# Interface changes in an antibody Fv designed against riboflavin kinase

The starting design was a 240-residue antibody Fv, modelled with its long CDR-H3 loop lying against the strands and helices of a metazoan riboflavin kinase. Every structure and every judgement of binding described here came from computation, not from experiment.

Target sequence: MISVLPLLVSGKVVKGFGRGGKDLGCPTANLDDEVLENLPKSLICGVYYGLARVGNGEVYKTALSIGLNPHYGNERKTLEVHLIDFHVADFYGSEIRVLIVGFIREMTAFISLDHLKAAIANDIAVSKEELPAELVDKFKIEYFSE

Starting design: VH: QVQLQESGPGLVKPSETLSLTCTVSGGSISISSYFWGWIRQPPGKGLEWIGSIYYSVITLYNPSLKSRVTISVDTSKNQFSLKMNSMTAADTAVYYCARARLPGPLSPYWVLDLTFAYWGQGTLVTVSS VL: QSALTQPPSVSGAPGQRVAISCTGSSANIGAGYDVHWYQQLPRTAPKLLIYGNDKRASGVPDRFSGSQSGTSASLVITGLQPEDEADYFCQSNDDDTAAYVFGTGTKVTVL

Modelled complex:
Amino acid sequence: MISVLPLLVSGKVVKGFGRGGKDLGCPTANLDDEVLENLPKSLICGVYYGLARVGNGEVYKTALSIGLNPHYGNERKTLEVHLIDFHVADFYGSEIRVLIVGFIREMTAFISLDHLKAAIANDIAVSKEELPAELVDKFKIEYFSE
Amino acid sequence: QVQLQESGPGLVKPSETLSLTCTVSGGSISISSYFWGWIRQPPGKGLEWIGSIYYSVITLYNPSLKSRVTISVDTSKNQFSLKMNSMTAADTAVYYCARARLPGPLSPYWVLDLTFAYWGQGTLVTVSS
Amino acid sequence: QSALTQPPSVSGAPGQRVAISCTGSSANIGAGYDVHWYQQLPRTAPKLLIYGNDKRASGVPDRFSGSQSGTSASLVITGLQPEDEADYFCQSNDDDTAAYVFGTGTKVTVL
Repeated sequence: MISVLPLLVSGKVVKGFGRGGKDLGCPTANLDDEVLENLPKSLICGVYYGLARVGNGEVYKTALSIGLNPHYGNERKTLEVHLIDFHVADFYGSEIRVLIVGFIREMTAFISLDHLKAAIANDIAVSKEELPAELVDKFKIEYFSE
Repeated sequence: QVQLQESGPGLVKPSETLSLTCTVSGGSISISSYFWGWIRQPPGKGLEWIGSIYYSVITLYNPSLKSRVTISVDTSKNQFSLKMNSMTAADTAVYYCARARLPGPLSPYWVLDLTFAYWGQGTLVTVSS
Repeated sequence: QSALTQPPSVSGAPGQRVAISCTGSSANIGAGYDVHWYQQLPRTAPKLLIYGNDKRASGVPDRFSGSQSGTSASLVITGLQPEDEADYFCQSNDDDTAAYVFGTGTKVTVL
């Protein structure tokens, strides 16, 4: 259980490292370093479900990951947001607001693309199941009002 | 200059558990830039990846061996270890420990591509009555 | 049974060119995974030779080159030297086994 959730973070969409969500059927946003430096330490690496809004657009369900960026002597977290059913390409430089709602699973890595795709499909299914419309509407009012 | 050295028994009886240790010198096993792996080679044959570990966070296993393999790290001794249960004659091989550089950030949304640039000298393990 | 197949042996005279194939499938090389190559001298541990299909590891002479096309990869040694006599293994990721896999290995003999 992660007591800091739900957690609201905002930042800019930057280019990530490696293969992104387009190969996986979900566009992926990576948040800038300023957001990452301020994340609570209790927010463990893994996969989470939540909500996100790019700019002033619609609120989408997400599956998002908190990972590790190896750095000399110190590890830095990464935050990678996969927007579910989002079909707009190339949103780099936009502002993004992310509500991290709950935990799905701990960090792992994959050797097989087929296994990765299956895991992502399951993460998306969990996000949809844990975020019914009633709860989404409540969070829109509470966290995504102008 | 990192160096890796395998240690453990050279002879194991059938059905027993193999325990091997890799001692790392000239570098720290706690450095976040590396995976540490075990790879074996039956005499006169090819190489088989057993598994790899990212210090105490992520452990990956060859699915063909996963049910009987455990890899662990002891940072206080700068070592990582392999346990393999239920050994058979087919497990007779030279066992290597190795270090792989992380190709970039670890993400649960990416496929991990490892190259093993530093290897120990290997230790022969014979499974025989 | 290995997912990556190599010829068991190739040979050449000093100064000649030899090529070693690594034949995979749509589950590995054909899925877009990189191919890496290792050299194993007699009674020694493997040594990384080529990574990322075509990049030489530190200290590897430029007579060694790698390439990848379709579901296969190739290691080429030009200007073959007596010290190149060794076993050579390719490596890639494989979707079917969900593992890192090594090729069946090729012994290079210098005549």

The prefixes H: and L: mark the antibody's heavy and light chains, and residues without a prefix belong to the target. Numbering is sequential along each chain.

Within CDR-H3, H:Tyr109 rested on the target's strands, with H:Pro108 and H:Trp110 on either side. The backbones of H:Leu106 and H:Leu112 were hydrogen bonded to those of Leu68 and Phe110, respectively. CDR-H2 reached Glu75 and the loop around Ala109, while the light chain met the stretch from Ile111 to His115. In each round, a script altered the running best, and the variant was compared with it.

## Round 1: H:Y109W

H:Tyr109, which lay against Ala63, Leu64, Ser65, Glu80, His82 and Ile120, became tryptophan. The change was predicted to boost binding and was carried forward.

Tryptophan kept those neighbours, reached Thr28 and Val47, and formed a hydrogen bond to Asp123. Nearby, H:Pro108 gained contact with Gly46 and a backbone hydrogen bond to Arg105, and H:Trp110 met Arg19. The larger ring probably filled the site more fully while offering its NH to the aspartate.

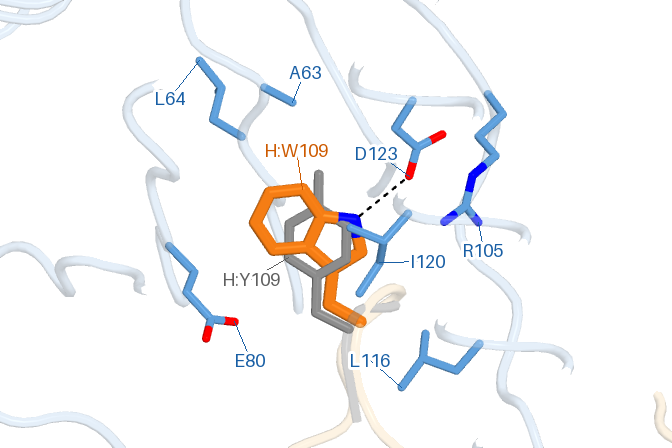
H:Y109W near Ala63, Leu64, Ile120 and Asp123, with the old side chain in gray, the new one in orange and target residues in blue. Each close-up shows one of several predicted models, with close polar atoms joined by dashes; the text follows the consensus of the predictions, so the two can differ.

## Round 2: H:S32T

In CDR-H1, threonine replaced H:Ser32, which only grazed Pro70 and Glu75. The variant was comparable by the score and was not kept. Threonine brushed Pro70, Gly73 and Asn74, apparently too lightly for its extra methyl group to matter.

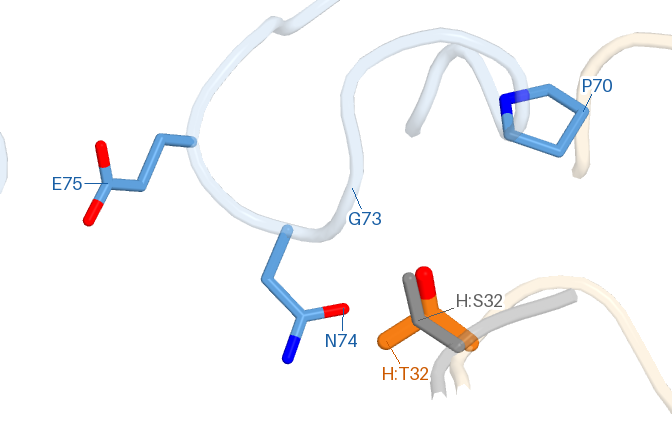
H:S32T beside Pro70, Gly73, Asn74 and Glu75.

## Round 3: H:W110H

H:Trp110, which touched Phe17, Gly18 and Arg19 and was hydrogen bonded to Glu80, was changed to histidine. This variant outperformed the running best in silico and replaced it.

Histidine preserved the Glu80 bond and exchanged the other contacts for Gly20. Elsewhere, H:Pro105 met Thr78, and the backbone of L:Gly32 bonded to Arg19. A smaller, more polar ring may have fitted more easily beside the target's glycine-rich loop while still satisfying the glutamate.

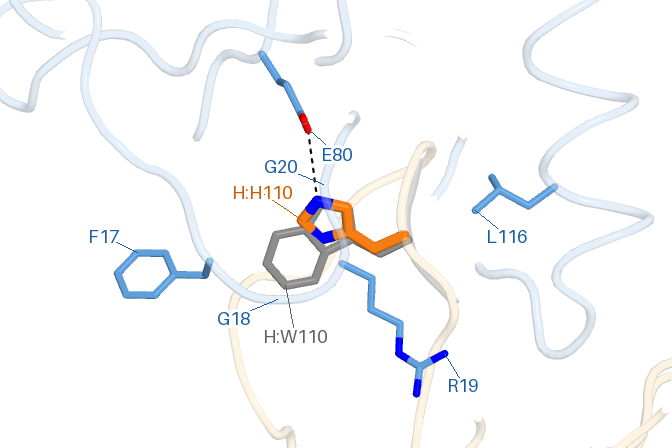
H:W110H with Phe17, Gly18, Arg19, Gly20 and Glu80.

## Round 4: H:S33T and L:D95N

H:Ser33, in marginal contact with Pro70, became threonine, and L:Asp95 in CDR-L3 became asparagine. The aspartate had bonded to Ser112 and the Leu113 backbone while lying against the similarly charged Asp114. Together the changes were expected neither to help nor to hurt, and the running best stood.

Threonine settled against Pro70, asparagine retained the aspartate's hydrogen bonds, and the bond between L:Gly32 and Arg19 disappeared. Removing the like-charge pairing brought no evident benefit in this combination, perhaps because the repulsion was mild.

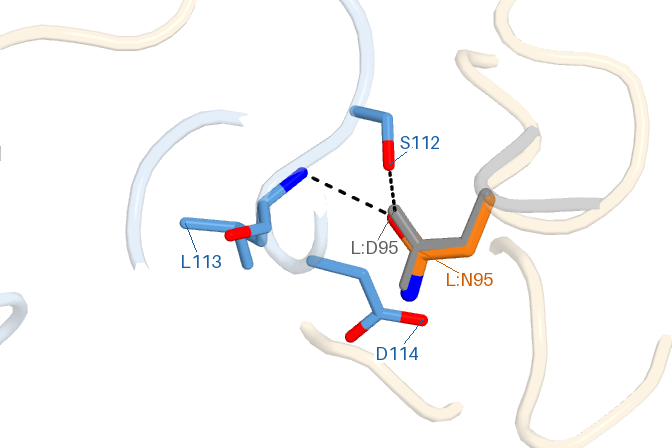
L:D95N next to Ser112, Leu113 and Asp114.

## Round 5: H:L102P and H:V111I

In CDR-H3, proline replaced H:Leu102, which rested on Pro70, and isoleucine replaced H:Val111, which contacted Ile111, Leu113 and Leu116. Predicted binding stayed about the same, so neither was retained.

Proline still met Pro70. Isoleucine kept both leucines but exchanged Ile111 for Phe110 and Ser112, suggesting that one adequate hydrophobic arrangement had replaced another.

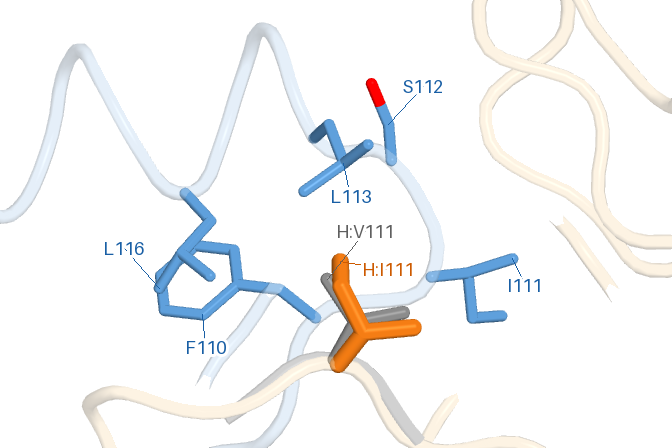
H:V111I among Phe110, Ile111, Ser112, Leu113 and Leu116.

## Round 6: L:A98V

L:Ala98, a CDR-L3 residue skimming Ile111, Ser112 and His115, was enlarged to valine. In silico the variant roughly matched the running best, which stayed in place. Valine made firmer contact with His115, but this peripheral packing seemed to add little.

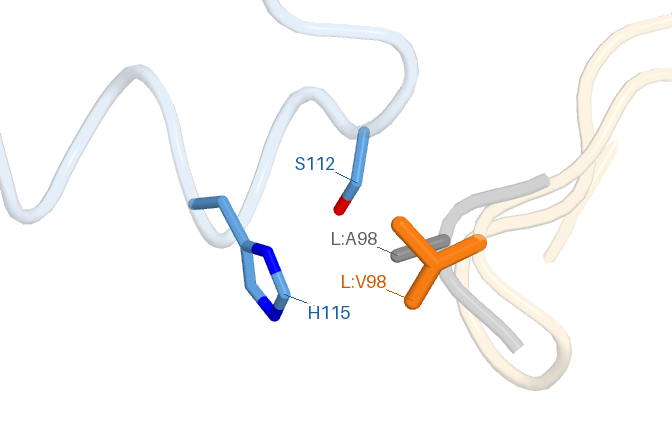
L:A98V beside Ser112 and His115.

## Round 7: H:L106V and H:W109M

H:Leu106, which touched Met107 and paired its backbone with Leu68, became valine. H:Trp109, seated between the strands and Ile120 and bonded to Asp123, became methionine. The pair was predicted to diminish binding and was discarded.

Valine reproduced the leucine's contacts. Methionine kept Val47, Ala63, Leu64, Ser65 and Ile120 but lost Glu80, His82 and the Asp123 bond. Replacing a broad ring with a flexible chain that cannot donate a hydrogen bond was thus the likelier cause, although neither change was tested alone.

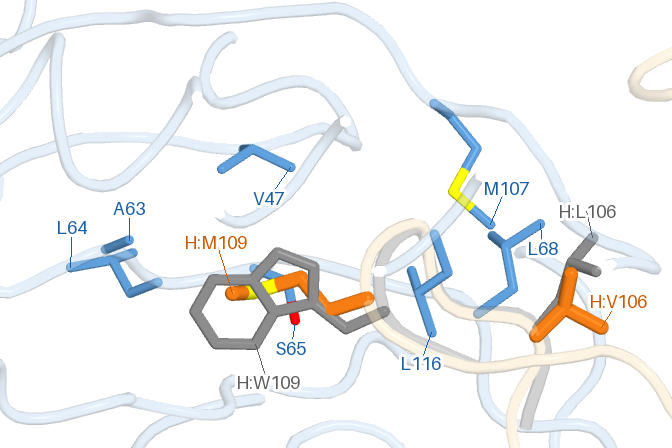
H:W109M and H:L106V with Val47, Ala63, Leu64, Ser65, Leu68 and Met107.

## Round 8: H:S33D

Aspartate was placed at H:Ser33, which just reached Pro70. The score did not clearly separate the designs, and serine stayed. Aspartate touched Pro70 just as lightly and found no partner for its charge, while L:Gly32 again lost its bond to Arg19.

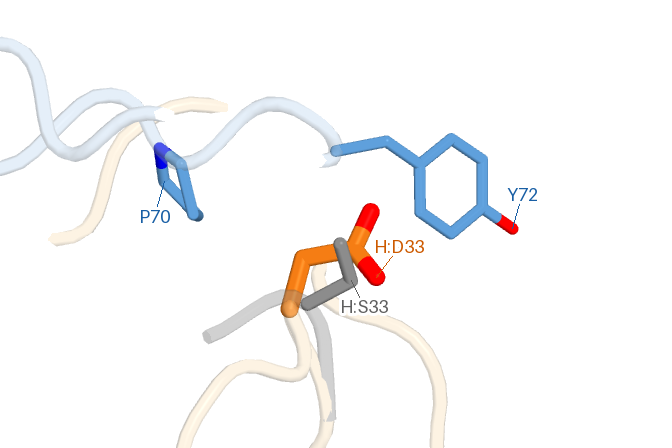
H:S33D near Pro70 and Tyr72.

## Round 9: H:G104P

H:Gly104, a CDR-H3 residue in glancing contact with Pro70, became proline. The change was predicted to be neutral and was not adopted.

Contact at this position remained faint. H:Tyr54 gained a hydrogen bond to Asn74 and H:Ser33 closed on Pro70, whereas H:Pro105 left Thr78 and L:Gly32 lost its Arg19 bond. The loop seemed to tolerate a stiffer residue without profiting from it.

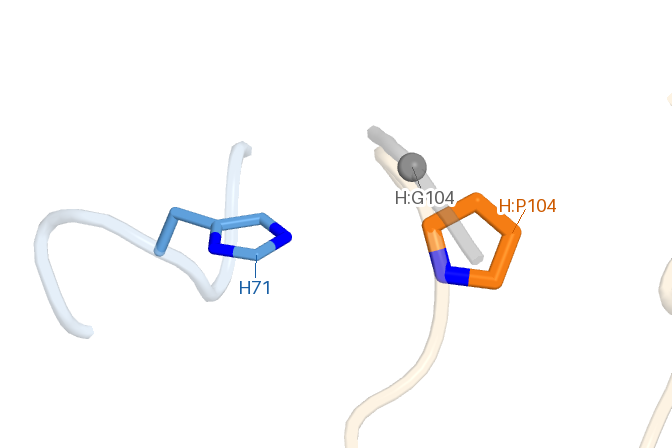
H:G104P shown with His71.

## Round 10: H:S33Y

H:Ser33, at the fringe of Pro70, was changed to tyrosine. The variant performed on a par with the running best in silico and was set aside. The ring lay against Pro70 and the L:Gly32 bond to Arg19 was absent, with little apparent net effect.

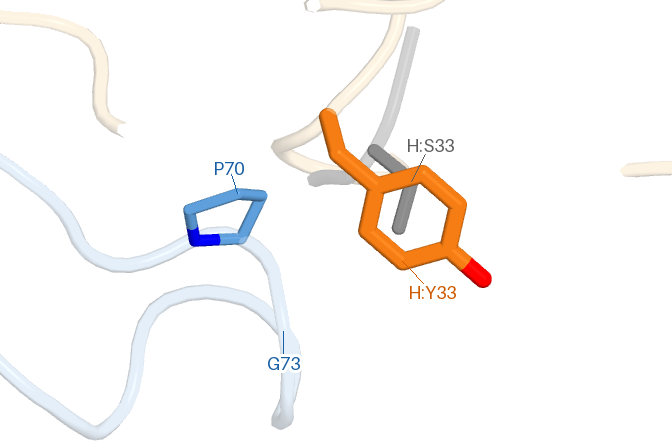
H:S33Y beside Pro70 and Gly73.

## Round 11: H:S33Q

Glutamine was next substituted for H:Ser33, with its slight Pro70 contact. Predicted binding was essentially unchanged, as was the running best. Glutamine leaned on Pro70, and L:Gly32 lost its Arg19 bond. Similar results for acidic, aromatic and amide side chains suggested that this position contributed little.

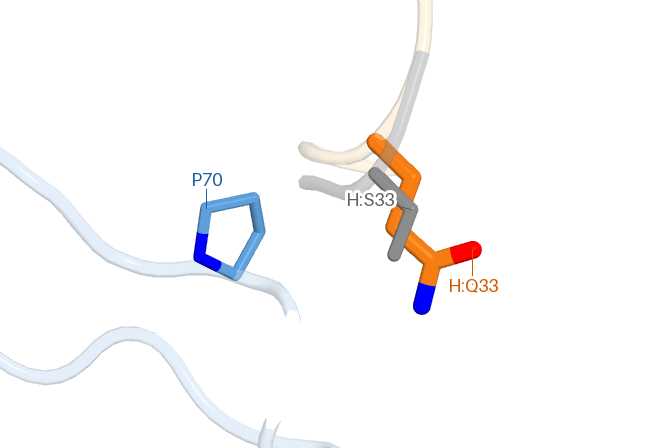
H:S33Q next to Pro70.

## Round 12: H:W109N and L:N93Y

Asparagine replaced H:Trp109, which covered Val47, Ala63 to Ser65, Glu80, His82 and Ile120 and bonded to Asp123. Tyrosine replaced L:Asn93, a CDR-L3 residue that touched Ile111 and bonded to its backbone. The variant was far inferior by the score and was rejected.

It could not be placed reliably on the target, so its contacts were unknown. Asparagine may have left the tryptophan's site underfilled, and tyrosine may have crowded Ile111, but their effects could not be separated.

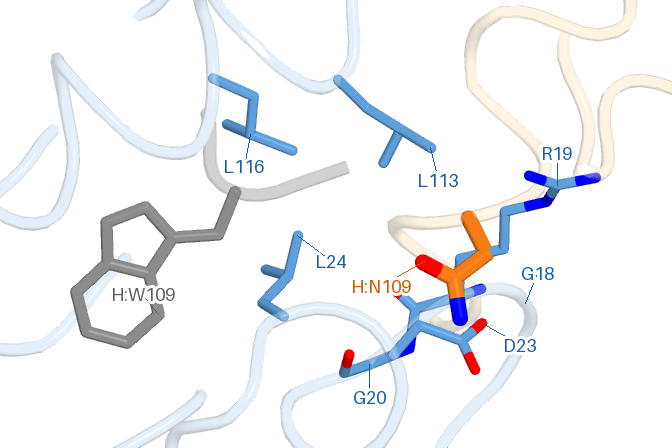
H:W109N, superimposed on the earlier design's pose, with Arg19, Asp23, Leu24, Leu113 and Leu116.

## Round 13: L:G32Q

In CDR-L1, L:Gly32, whose backbone bonded to Arg19, became glutamine. The change was expected to make little difference and was not kept. Glutamine only brushed Arg19, and the bond was gone. As in earlier neutral rounds, that bond appeared dispensable.

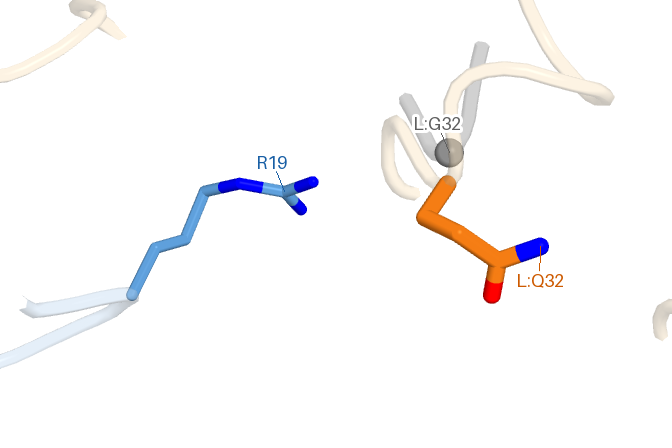
L:G32Q beside Arg19.

## Round 14: H:S32T

Threonine was tried again at H:Ser32, which grazed Pro70 and Gly73 in the design now carrying H:His110. The result was about level by the score, leaving the running best in place. Threonine made no persistent target contact, consistent with a position at the rim of the interface.

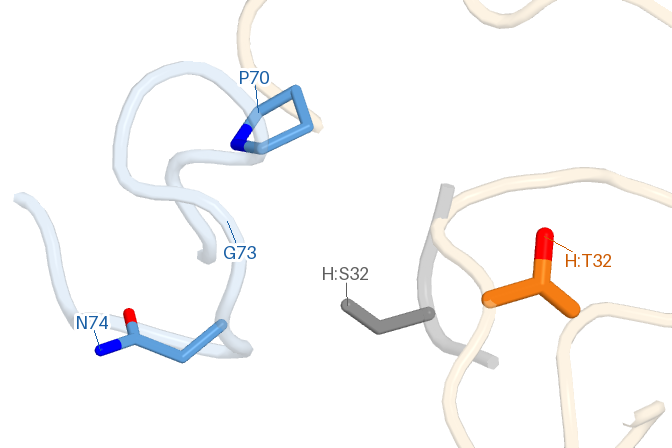
H:S32T with Pro70, Gly73 and Asn74.

## Round 15: H:P103L and H:L112V

H:Pro103, a CDR-H3 residue without lasting target contact, became leucine. H:Leu112, which touched Ala109 and paired its backbone with Phe110, became valine. Together they were expected to help, and the variant became the running best.

H:Leu103 likewise made no lasting contact. H:Val112 kept the backbone bond but gave up Ala109, while H:Val111 gained Phe110 and H:Pro105 lost Thr78. These contacts did not clearly explain the improvement. A more favourable loop shape was possible, but neither change could be credited alone.

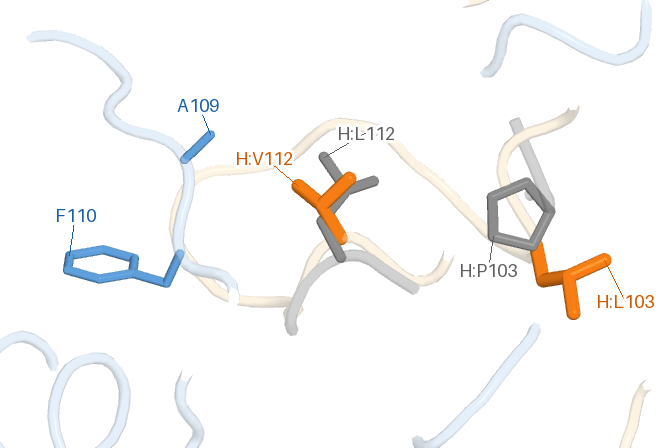
H:L112V and H:P103L with Ala109 and Phe110.

## Round 16: H:P108F

H:Pro108, nestled against Gly46, Val47 and Met107, was changed to phenylalanine. The variant underperformed in silico by a wide margin and was dropped.

Phenylalanine kept Val47 and reached Ser65, Arg105, Ile120 and Asp123, and H:Ser107 gained a bond to Glu80. However, H:Trp109 lost Val47, H:Leu106 lost Met107 and H:Ile58 lost Thr108. The bulky ring probably intruded on the tryptophan's site, and removing proline may also have loosened the loop.

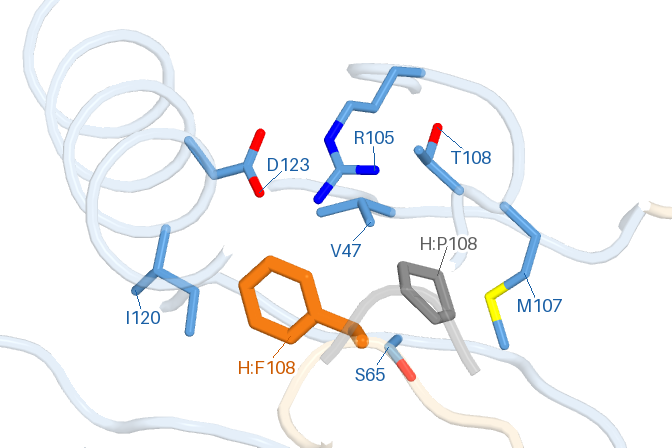
H:P108F among Val47, Ser65, Arg105, Met107, Ile120 and Asp123.

## The resulting design and the target's preferences

The overall best design came from round 15 and carried H:P103L, H:Y109W, H:W110H and H:L112V, all in CDR-H3. It was far superior to the start by the score, and its interface was predicted with confidence.

Final design: VH: QVQLQESGPGLVKPSETLSLTCTVSGGSISISSYFWGWIRQPPGKGLEWIGSIYYSVITLYNPSLKSRVTISVDTSKNQFSLKMNSMTAADTAVYYCARARLLGPLSPWHVVDLTFAYWGQGTLVTVSS VL: QSALTQPPSVSGAPGQRVAISCTGSSANIGAGYDVHWYQQLPRTAPKLLIYGNDKRASGVPDRFSGSQSGTSASLVITGLQPEDEADYFCQSNDDDTAAYVFGTGTKVTVL

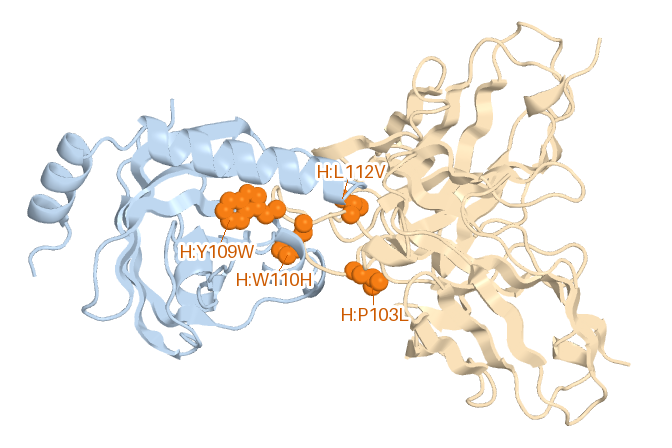
The whole final complex, with the target in pale blue, the binder in pale orange and side chains that differ from the start as orange spheres.

The predictions favoured an interface centred on a large aromatic residue at H:109, where tryptophan covered the strands and bonded to Asp123. Its neighbours did better when compact: proline over phenylalanine at H:108, and histidine over tryptophan as the partner of Glu80 at H:110. Backbone bonds from H:106 to Leu68 and from H:112 to Phe110 flanked this centre, and an aliphatic side chain at H:111 met Leu113 and Leu116. Leucine at H:103 and valine at H:112 were favoured as a pair.

H:Trp49, H:Leu60, L:Asn93 and L:Tyr100 surrounded Ile111 in both the starting and final designs, although their individual contributions were untested. Changes at H:32, H:33, H:104, L:32 and L:98 offered no clear gain. The predictions argued against a bulky ring at H:108 and, on the less direct evidence of paired changes, against shrinking H:Trp109 or enlarging L:Asn93.